A tyrosine on a helix of TusB, a protein from Photobacterium, is the landmark of this site: residues from two helices of a 94-residue minibinder gather around it. Nothing here is measured in a laboratory; the structures and the outcomes are all computed.

Target sequence: MLHTVTRSPFQSHALAQCLQFICAGDEILLLEDAVNVAVSENIYFDLIKNIGVKIYLLEADIIARGLQDKCDKSLDVIDYKGFVFLTEQHAQHMRWA

Starting binder: HKSDKELIKIIKKSLKKNKKKLSSFNSDDGKEFKKLYEYQLKLAEKADDLESVYNHLAIIYIALGIIEDEYKDDKNYIKLKEELKKLLEEIENN

Structure prediction before any mutation:
């Protein structure tokens, strides 16, 4: 299952709720303000790094927030083509806003 | 208040009808959006529950929003975005 999260963990429970539903083989895509978790040295970053599933961030949202130099290199930043490809790898989708 | 089956039919019918609006989506990202739209519509047509159909609709709407800067003045883009937003709101307010 592909999970999409659009809200910052600093403003919403969306990411925390998503992490309670994660199963093996699921993947997470962080969009919009959710990409703010990618800045290293916060409790939400440590949580997502240890969850054991692949996590992606949309490049356009990283650039829009000036986070290009602040993202932890362990997270995969993908462009629009990468986003479309990712959606094709999962038959089931869930939105967390 | 509509039933899940009624909402599912409305969403599937609207997504099929709106395929013709994809004809103006001819940039590289526009072609990627067309690919996503068709794939998600196929998955939605196979789904038998409202939550799955809603989530396929939601990913199409997210994907459409990402390319807004390129397509914001395109007549088909504007109409498609309005139609998909209305569908999402109808489900969420039901």
């Amino acid at each position: 299952m592909l999970h999409t999260v659009t809200r910052s963990p600093f403003q919403s429970h969306a990411l925390a709720q998503c992490l309670q539903f994660i199963c093996a083989g699921d993947e997470i895509l962080l969009l919009e303000d959710a990409v703010n978790v990618a800045v290293s040295e916060n409790i939400y970053f440590d949580l997502i790094k240890n969850i054991g599933v692949k996590i992606y961030l949309l490049e356009a949202d990283i650039i829009a927030r000036g986070l290009q130099d602040k993202c932890d290199k362990s997270l995969d930043v993908i462009d629009y083509k990468g986003f479309v490809f990712l959606t094709e790898q999962h038959a089931q989708h869930m939105r967390w806003a | 208040h509509k039933s899940d089956k009624e909402l599912i039919k409305i969403i599937k019918k609207s997504l099929k009808k709106n395929k013709k609006k994809l004809s103006s989506f001819n940039s590289d990202d526009g072609k990627e959006f067309k690919k996503l739209y068709e794939y998600q519509l196929k998955l939605a047509e196979k789904a038998d529950d409202l939550e799955s159909v809603y989530n396929h609709l939601a990913i199409i709407y997210i994907a459409l929003g990402i390319i807004e800067d390129e397509y914001k003045d395109d007549k088909n883009y504007i109409k498609l975005k309005e139609e998909l937003k209305k569908l999402l709101e109808e489900i969420e307010n039901n």

That tyrosine is the target's Tyr80. Nearby, Phe83, Val84 and Thr87 form a largely nonpolar surface, flanked by charged Lys81 and Glu88, while a strand contributes His93 and Arg95. The binder covers this site with its second and third helices. Each step makes one or more swaps in the parent, meaning the best binder so far.

## Step 1: Positions 32, 36 and 56

Glu32Ala + Leu36Phe + His56Asn ranks far worse than the parent. In the parent, Glu32 lies against the target's Tyr80 and Lys81, Leu36 covers Phe83, Val84 and Thr87, and His56 grazes Ala91 and His93. The variant cannot be placed reliably, and no single swap can be blamed.

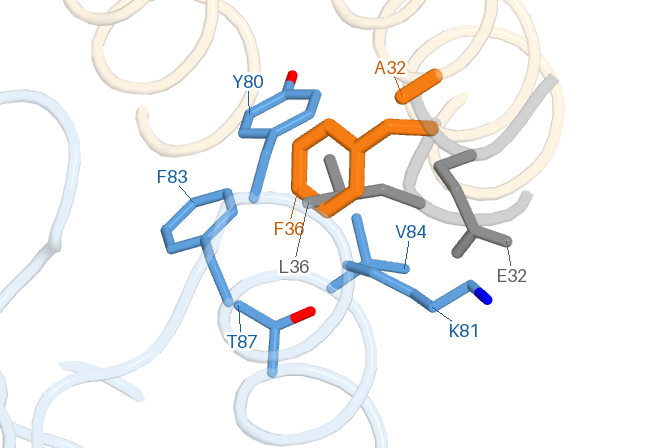
Leu36Phe and Glu32Ala, with old side chains in gray, new ones in orange, and target Tyr80, Lys81, Phe83, Val84 and Thr87 in blue. Dashes in these pictures mark polar contacts in a single prediction; a bond that most other predictions lack is treated as absent in the text.

## Step 2: Positions 29, 36 and 51

Asp29Trp + Leu36Phe + Glu51Tyr greatly underperforms in silico, yielding no dependable complex. The parent's Asp29 touches target Tyr80, and its Glu51 only brushes Met94. Leu36Phe recurs here, so its ring may crowd the nonpolar surface, but it is never tested alone.

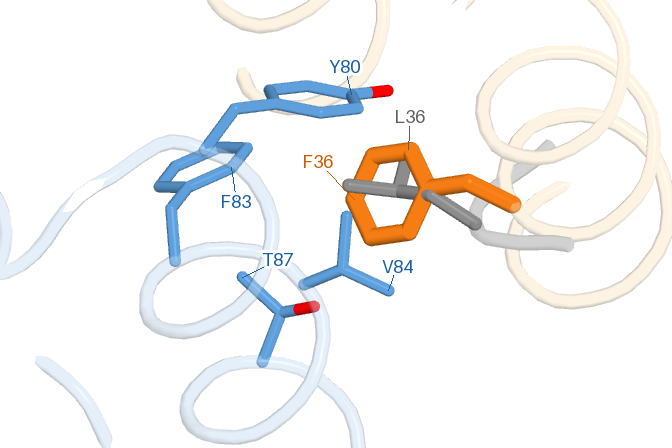
Leu36Phe beside target Tyr80, Phe83, Val84 and Thr87.

## Step 3: Aspartate at 32

Glu32Asp is expected to make a much weaker binder. The swap keeps the charge but shortens the side chain that meets target Tyr80 and Lys81. Reach may matter in this parent, though without a trustworthy structure the cause stays open.

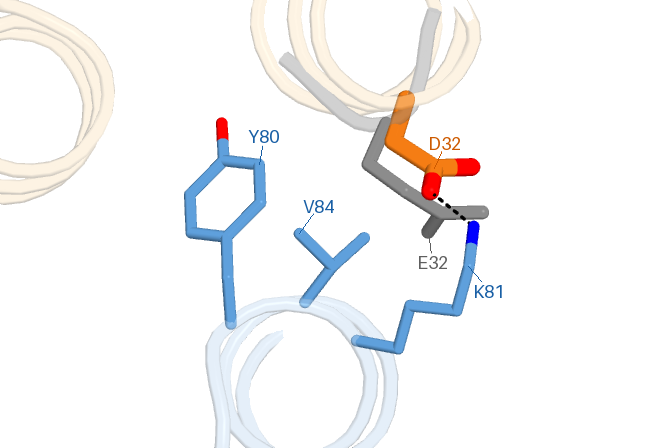
Glu32Asp near target Tyr80, Lys81 and Val84.

## Step 4: Proline at 32

With Glu32Pro, the design ranks far worse and has no settled placement. Proline lacks glutamate's reach toward target Tyr80 and Lys81. It also cannot donate a backbone hydrogen bond, which may disturb the binder's second helix.

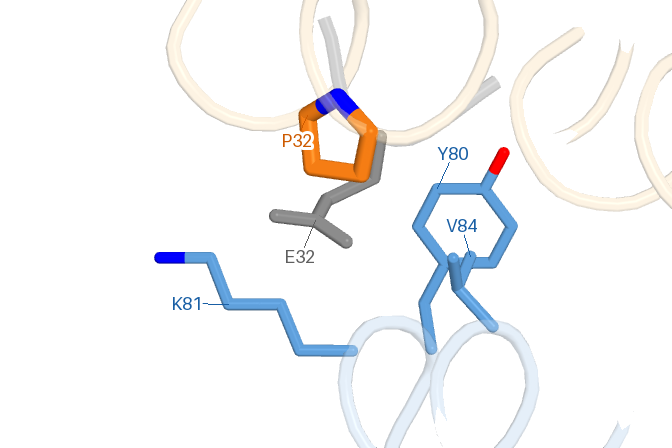
Glu32Pro near target Tyr80, Lys81 and Val84.

## Step 5: Isoleucine at 33

Phe33Ile underperforms the parent by a wide margin in silico. The original ring rests against target Tyr80, whereas the variant finds no reliable fit. A shorter, branched side chain probably cannot reproduce that aromatic contact.

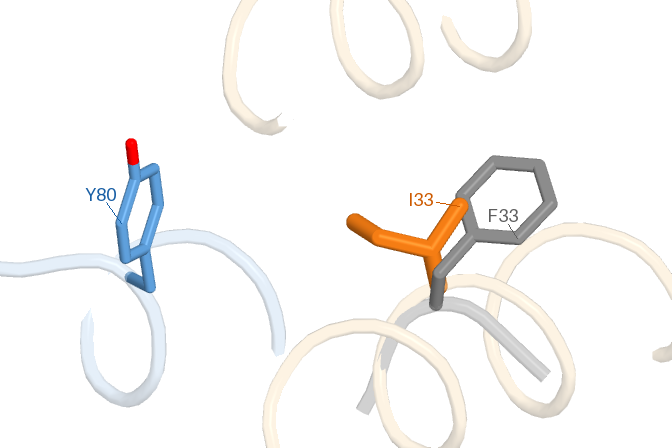
Phe33Ile next to target Tyr80.

## Step 6: Glycine at 40

Gln40Gly ranks far worse. The glutamine hydrogen-bonds to target His93; with glycine, the binder sits differently and position 40 merely skims target Gln20. Both the lost bond and glycine's flexibility within a helix could contribute.

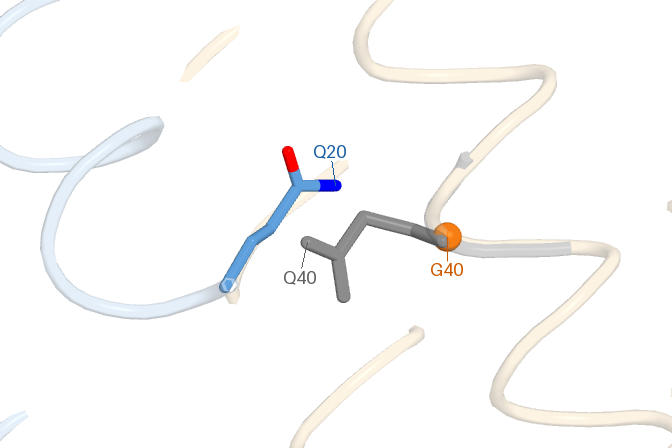
Gln40Gly near target Gln20, with the old binder superimposed on the new pose.

## Step 7: Positions 32, 43 and 75

Much weaker binding is predicted for Glu32Leu + Leu43Phe + Lys75Glu. Leu32 keeps contact with target Lys81 but trades Tyr80 for Val84. Phe43 loses leucine's contact with target Ala91, and position 75 has no steady partner before or after. The binder's Asp29 and Phe33 also leave Tyr80, and its Leu36 leaves Thr87. New contacts from binder Ile59 to His93 and binder Ile62 to Phe83 apparently do not offset the loosening around the tyrosine.

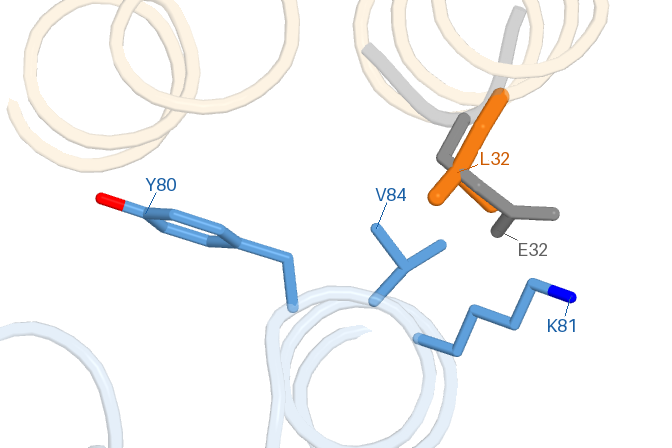
Glu32Leu with target Tyr80, Lys81 and Val84.

## Step 8: Positions 36, 39 and 43

Leu36Pro + Tyr39Gln + Leu43Val ranks far worse, with no credible docking. In the parent, Leu36 covers the nonpolar surface, Tyr39 leans on target Glu88 and hydrogen-bonds to its backbone, and Leu43 meets target Ala91. Proline within a helix is a plausible culprit, but the effects cannot be separated.

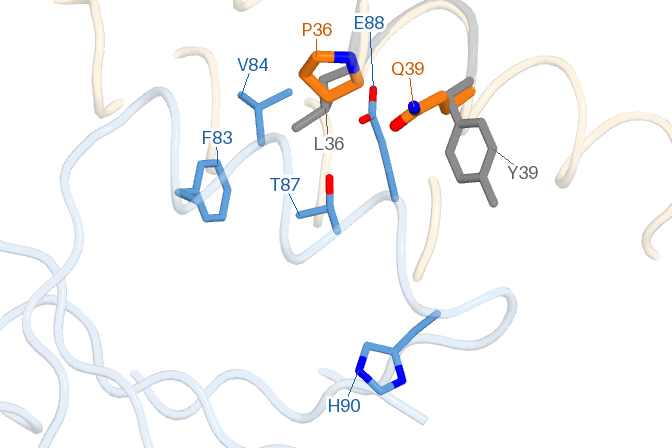
Leu36Pro and Tyr39Gln by target Phe83, Val84, Thr87 and Glu88, with the variant superimposed on the parent's pose.

## Step 9: Positions 35, 54 and 55

In silico, Lys35Phe + Tyr54Leu + Asn55Gln underperforms heavily, and its placement is uncertain. Phenylalanine cannot keep Lys35's salt bridge to target Glu88, and the longer glutamine may misplace the hydrogen bond that Asn55 makes to the backbone of target His93. The parent's Tyr54 has only a glancing contact with target Arg95.

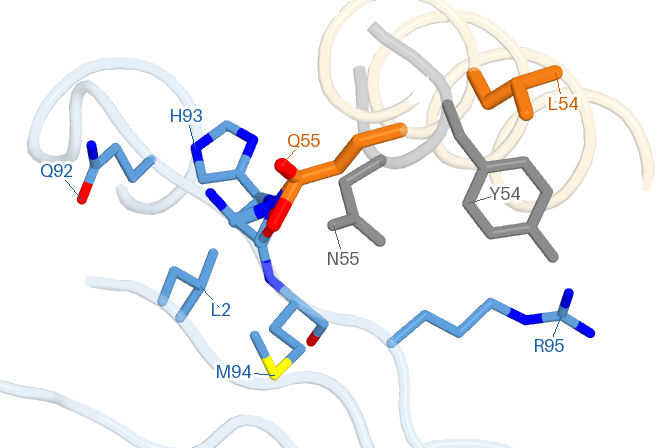
Asn55Gln and Tyr54Leu along target Gln92, His93, Met94 and Arg95.

## Step 10: Glutamine at 63

Ala63Gln is expected to be a far weaker binder than the parent. Alanine nestles against target Phe83 and makes a backbone hydrogen bond with Tyr80. The variant adopts another pose, in which Gln63 just reaches target Arg95, suggesting that the original spot has little spare room.

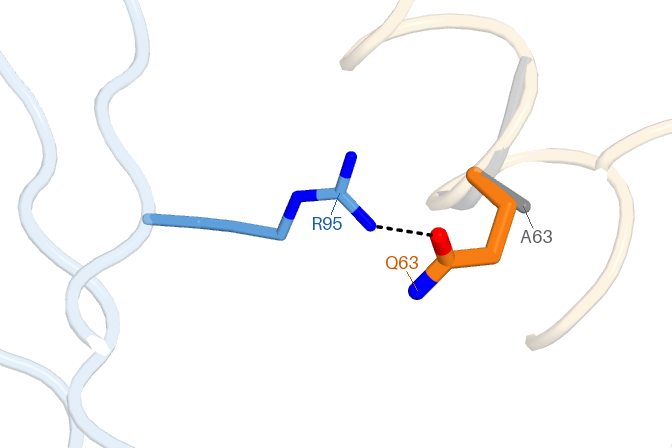
Ala63Gln near target Arg95, with the old binder superimposed on the new pose.

## Step 11: Threonine at 63

Ala63Thr ranks far worse and gives no dependable complex. Even a modest, branched enlargement seems too much beside target Tyr80 and Phe83. Both replacements tried here also add polarity, which may be part of the cost.

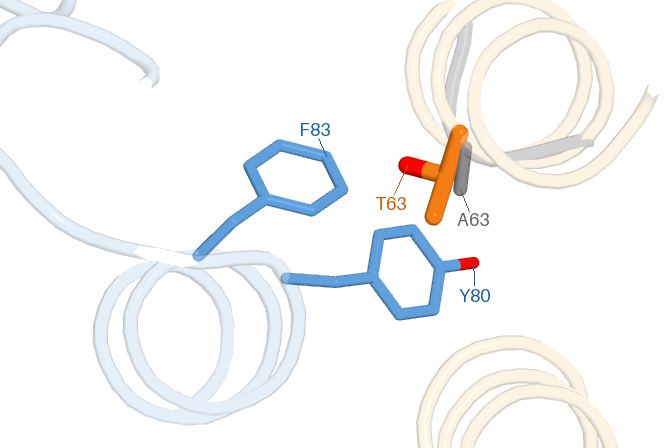
Ala63Thr by target Tyr80 and Phe83, with the variant superimposed on the parent's pose.

## Step 12: Aspartate at 58

Ala58Asp greatly outperforms the starting design in silico and becomes the new parent. Where alanine simply touches target Arg95, aspartate forms a salt bridge with it. Elsewhere, binder Ile59 gains contact with His93, and binder Leu43 parts from Ala91. As the only swap, Ala58Asp earns the credit, most likely because its carboxylate complements the arginine's positive charge.

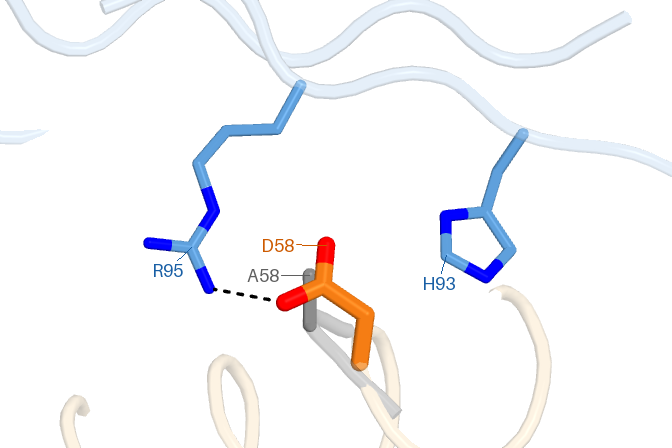
Ala58Asp with target His93 and Arg95.

## Step 13: Positions 29, 62 and 64

Asp29Ile + Ile62Ser + Leu64Met ranks far worse than the new parent and cannot be docked with certainty. Beforehand, Asp29 lies against target Tyr80, Leu64 grazes it, and Ile62 rests on target Arg95. Serine may withdraw nonpolar support from that arginine, although any of the swaps could be responsible.

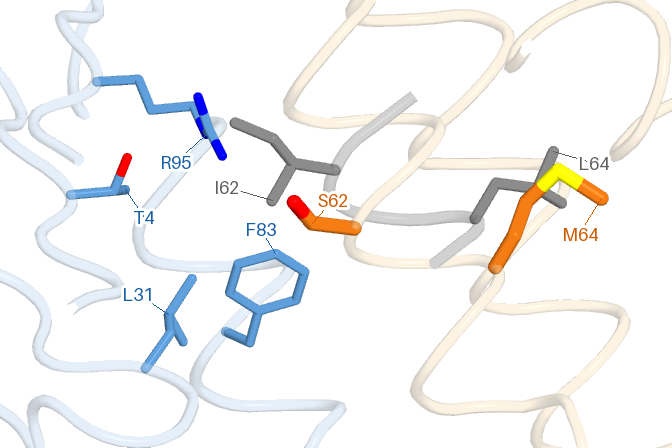
Ile62Ser and Leu64Met with target Thr4, Leu31, Phe83 and Arg95.

## Step 14: Positions 32, 35 and 59

Glu32Asp + Lys35Arg + Ile59Thr ranks better, and all three swaps pass into the parent. Asp32 stays against target Tyr80 and Lys81 and adds a salt bridge to the lysine. Arg35 keeps the bridge to target Glu88 while also lying along it and Val84. Thr59 gives up target Phe83, retains Thr87 and His93, and hydrogen-bonds to the histidine.

The added polar pairings plausibly explain the gain, but no swap can claim it alone. Glu32Asp by itself ranks far worse in step 3, so its effect appears to depend on the surrounding sequence.

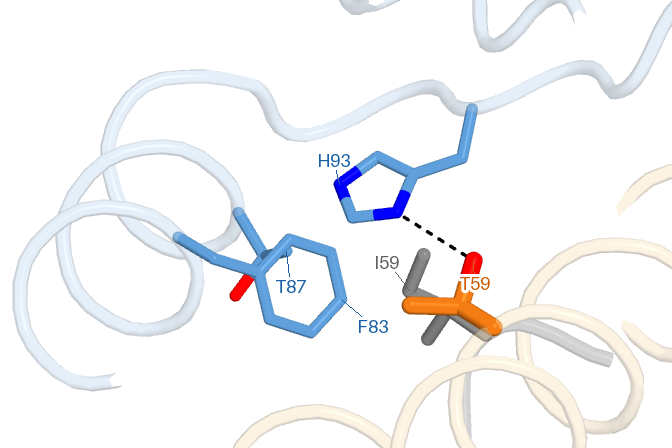
Ile59Thr among target Phe83, Thr87 and His93.

## Step 15: Positions 52, 53 and 62

Ser52Lys + Val53Ala + Ile62Leu ranks about level with the parent and is not kept. Leu62 extends beyond target Arg95 to Thr4, Leu31 and Phe83. Lys52 now brushes target Gln92, and position 53 still has no lasting contact. Binder Asp58 gains a backbone hydrogen bond with Arg95, while binder Thr59 loses Thr87. Touching more of the target does not necessarily improve the prediction.

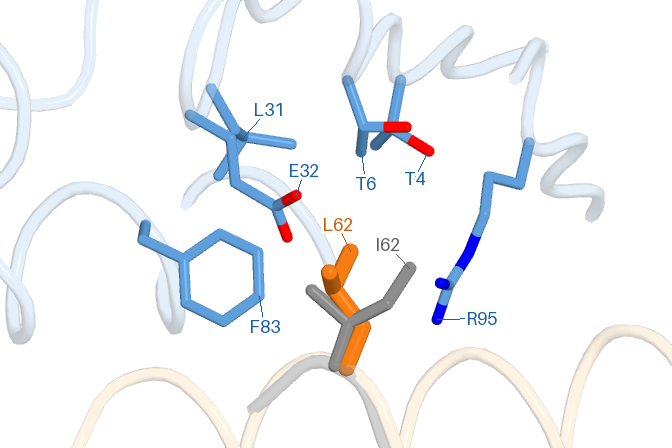
Ile62Leu amid target Thr4, Leu31, Phe83 and Arg95.

## Step 16: Positions 58, 59 and 67

Asp58Trp + Thr59Leu + Ile67Tyr sharply underperforms in silico. Trp58 spreads over target Thr4, Thr6 and Arg95 but forfeits the salt bridge. Leu59 reaches target Phe83 but cannot hydrogen-bond to His93, and Tyr67 meets target Tyr80 as isoleucine does. Binder Leu43 regains Ala91, while binder Leu36 and Ile62 lose Thr87 and Arg95, respectively. Nonpolar bulk seems a poor substitute for polar partners along this strand.

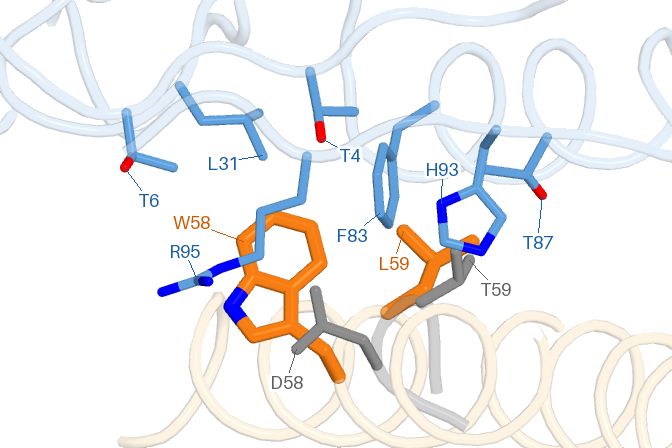
Thr59Leu and Asp58Trp with target Thr4, Thr6, Phe83, Thr87, His93 and Arg95.

## What the target asks of a binder

The best design comes from step 14. It carries Glu32Asp + Lys35Arg + Ala58Asp + Ile59Thr, ranks far better than the start, and has a confidently predicted interface.

Final binder: HKSDKELIKIIKKSLKKNKKKLSSFNSDDGKDFKRLYEYQLKLAEKADDLESVYNHLDTIYIALGIIEDEYKDDKNYIKLKEELKKLLEEIENN

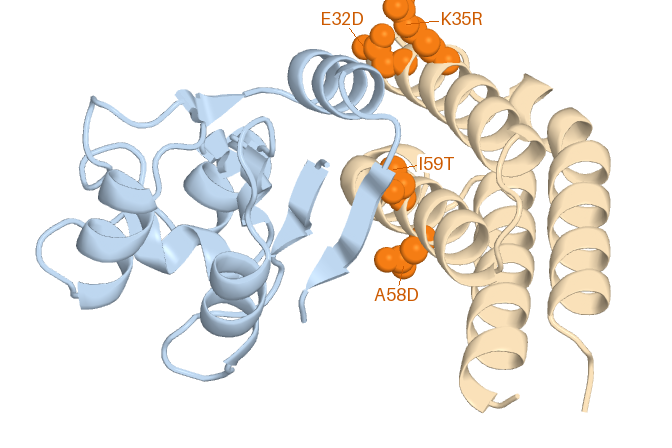
The final complex, with the target in pale blue, the binder in pale orange, and side chains that differ from the start as orange spheres.

The predictions favor a close fit around the target's Tyr80 and Phe83. The binder supplies it with aromatic Phe33, aliphatic Leu36, Ile66 and Ile67, and small Ala63, with Asp29 alongside. Its position 62, against target Arg95, appears to accept isoleucine or leucine.

Around that core, they favor matched polar partners. The clearest is aspartate at binder position 58, opposite Arg95. Supported only as a group are binder Asp32 facing Lys81, Arg35 facing Glu88, and Thr59 facing His93. The binder's Tyr39, Asn55 and His56 add hydrogen bonds to the target backbone at Glu88, His93 and Ala91, respectively.

In the binder, the predictions argue against enlarging Ala63, replacing the ring of Phe33, or putting proline at 32 or glycine at 40. With less certainty, since those swaps come in combinations, they also disfavor phenylalanine at 36 and trading salt bridges for hydrophobic bulk.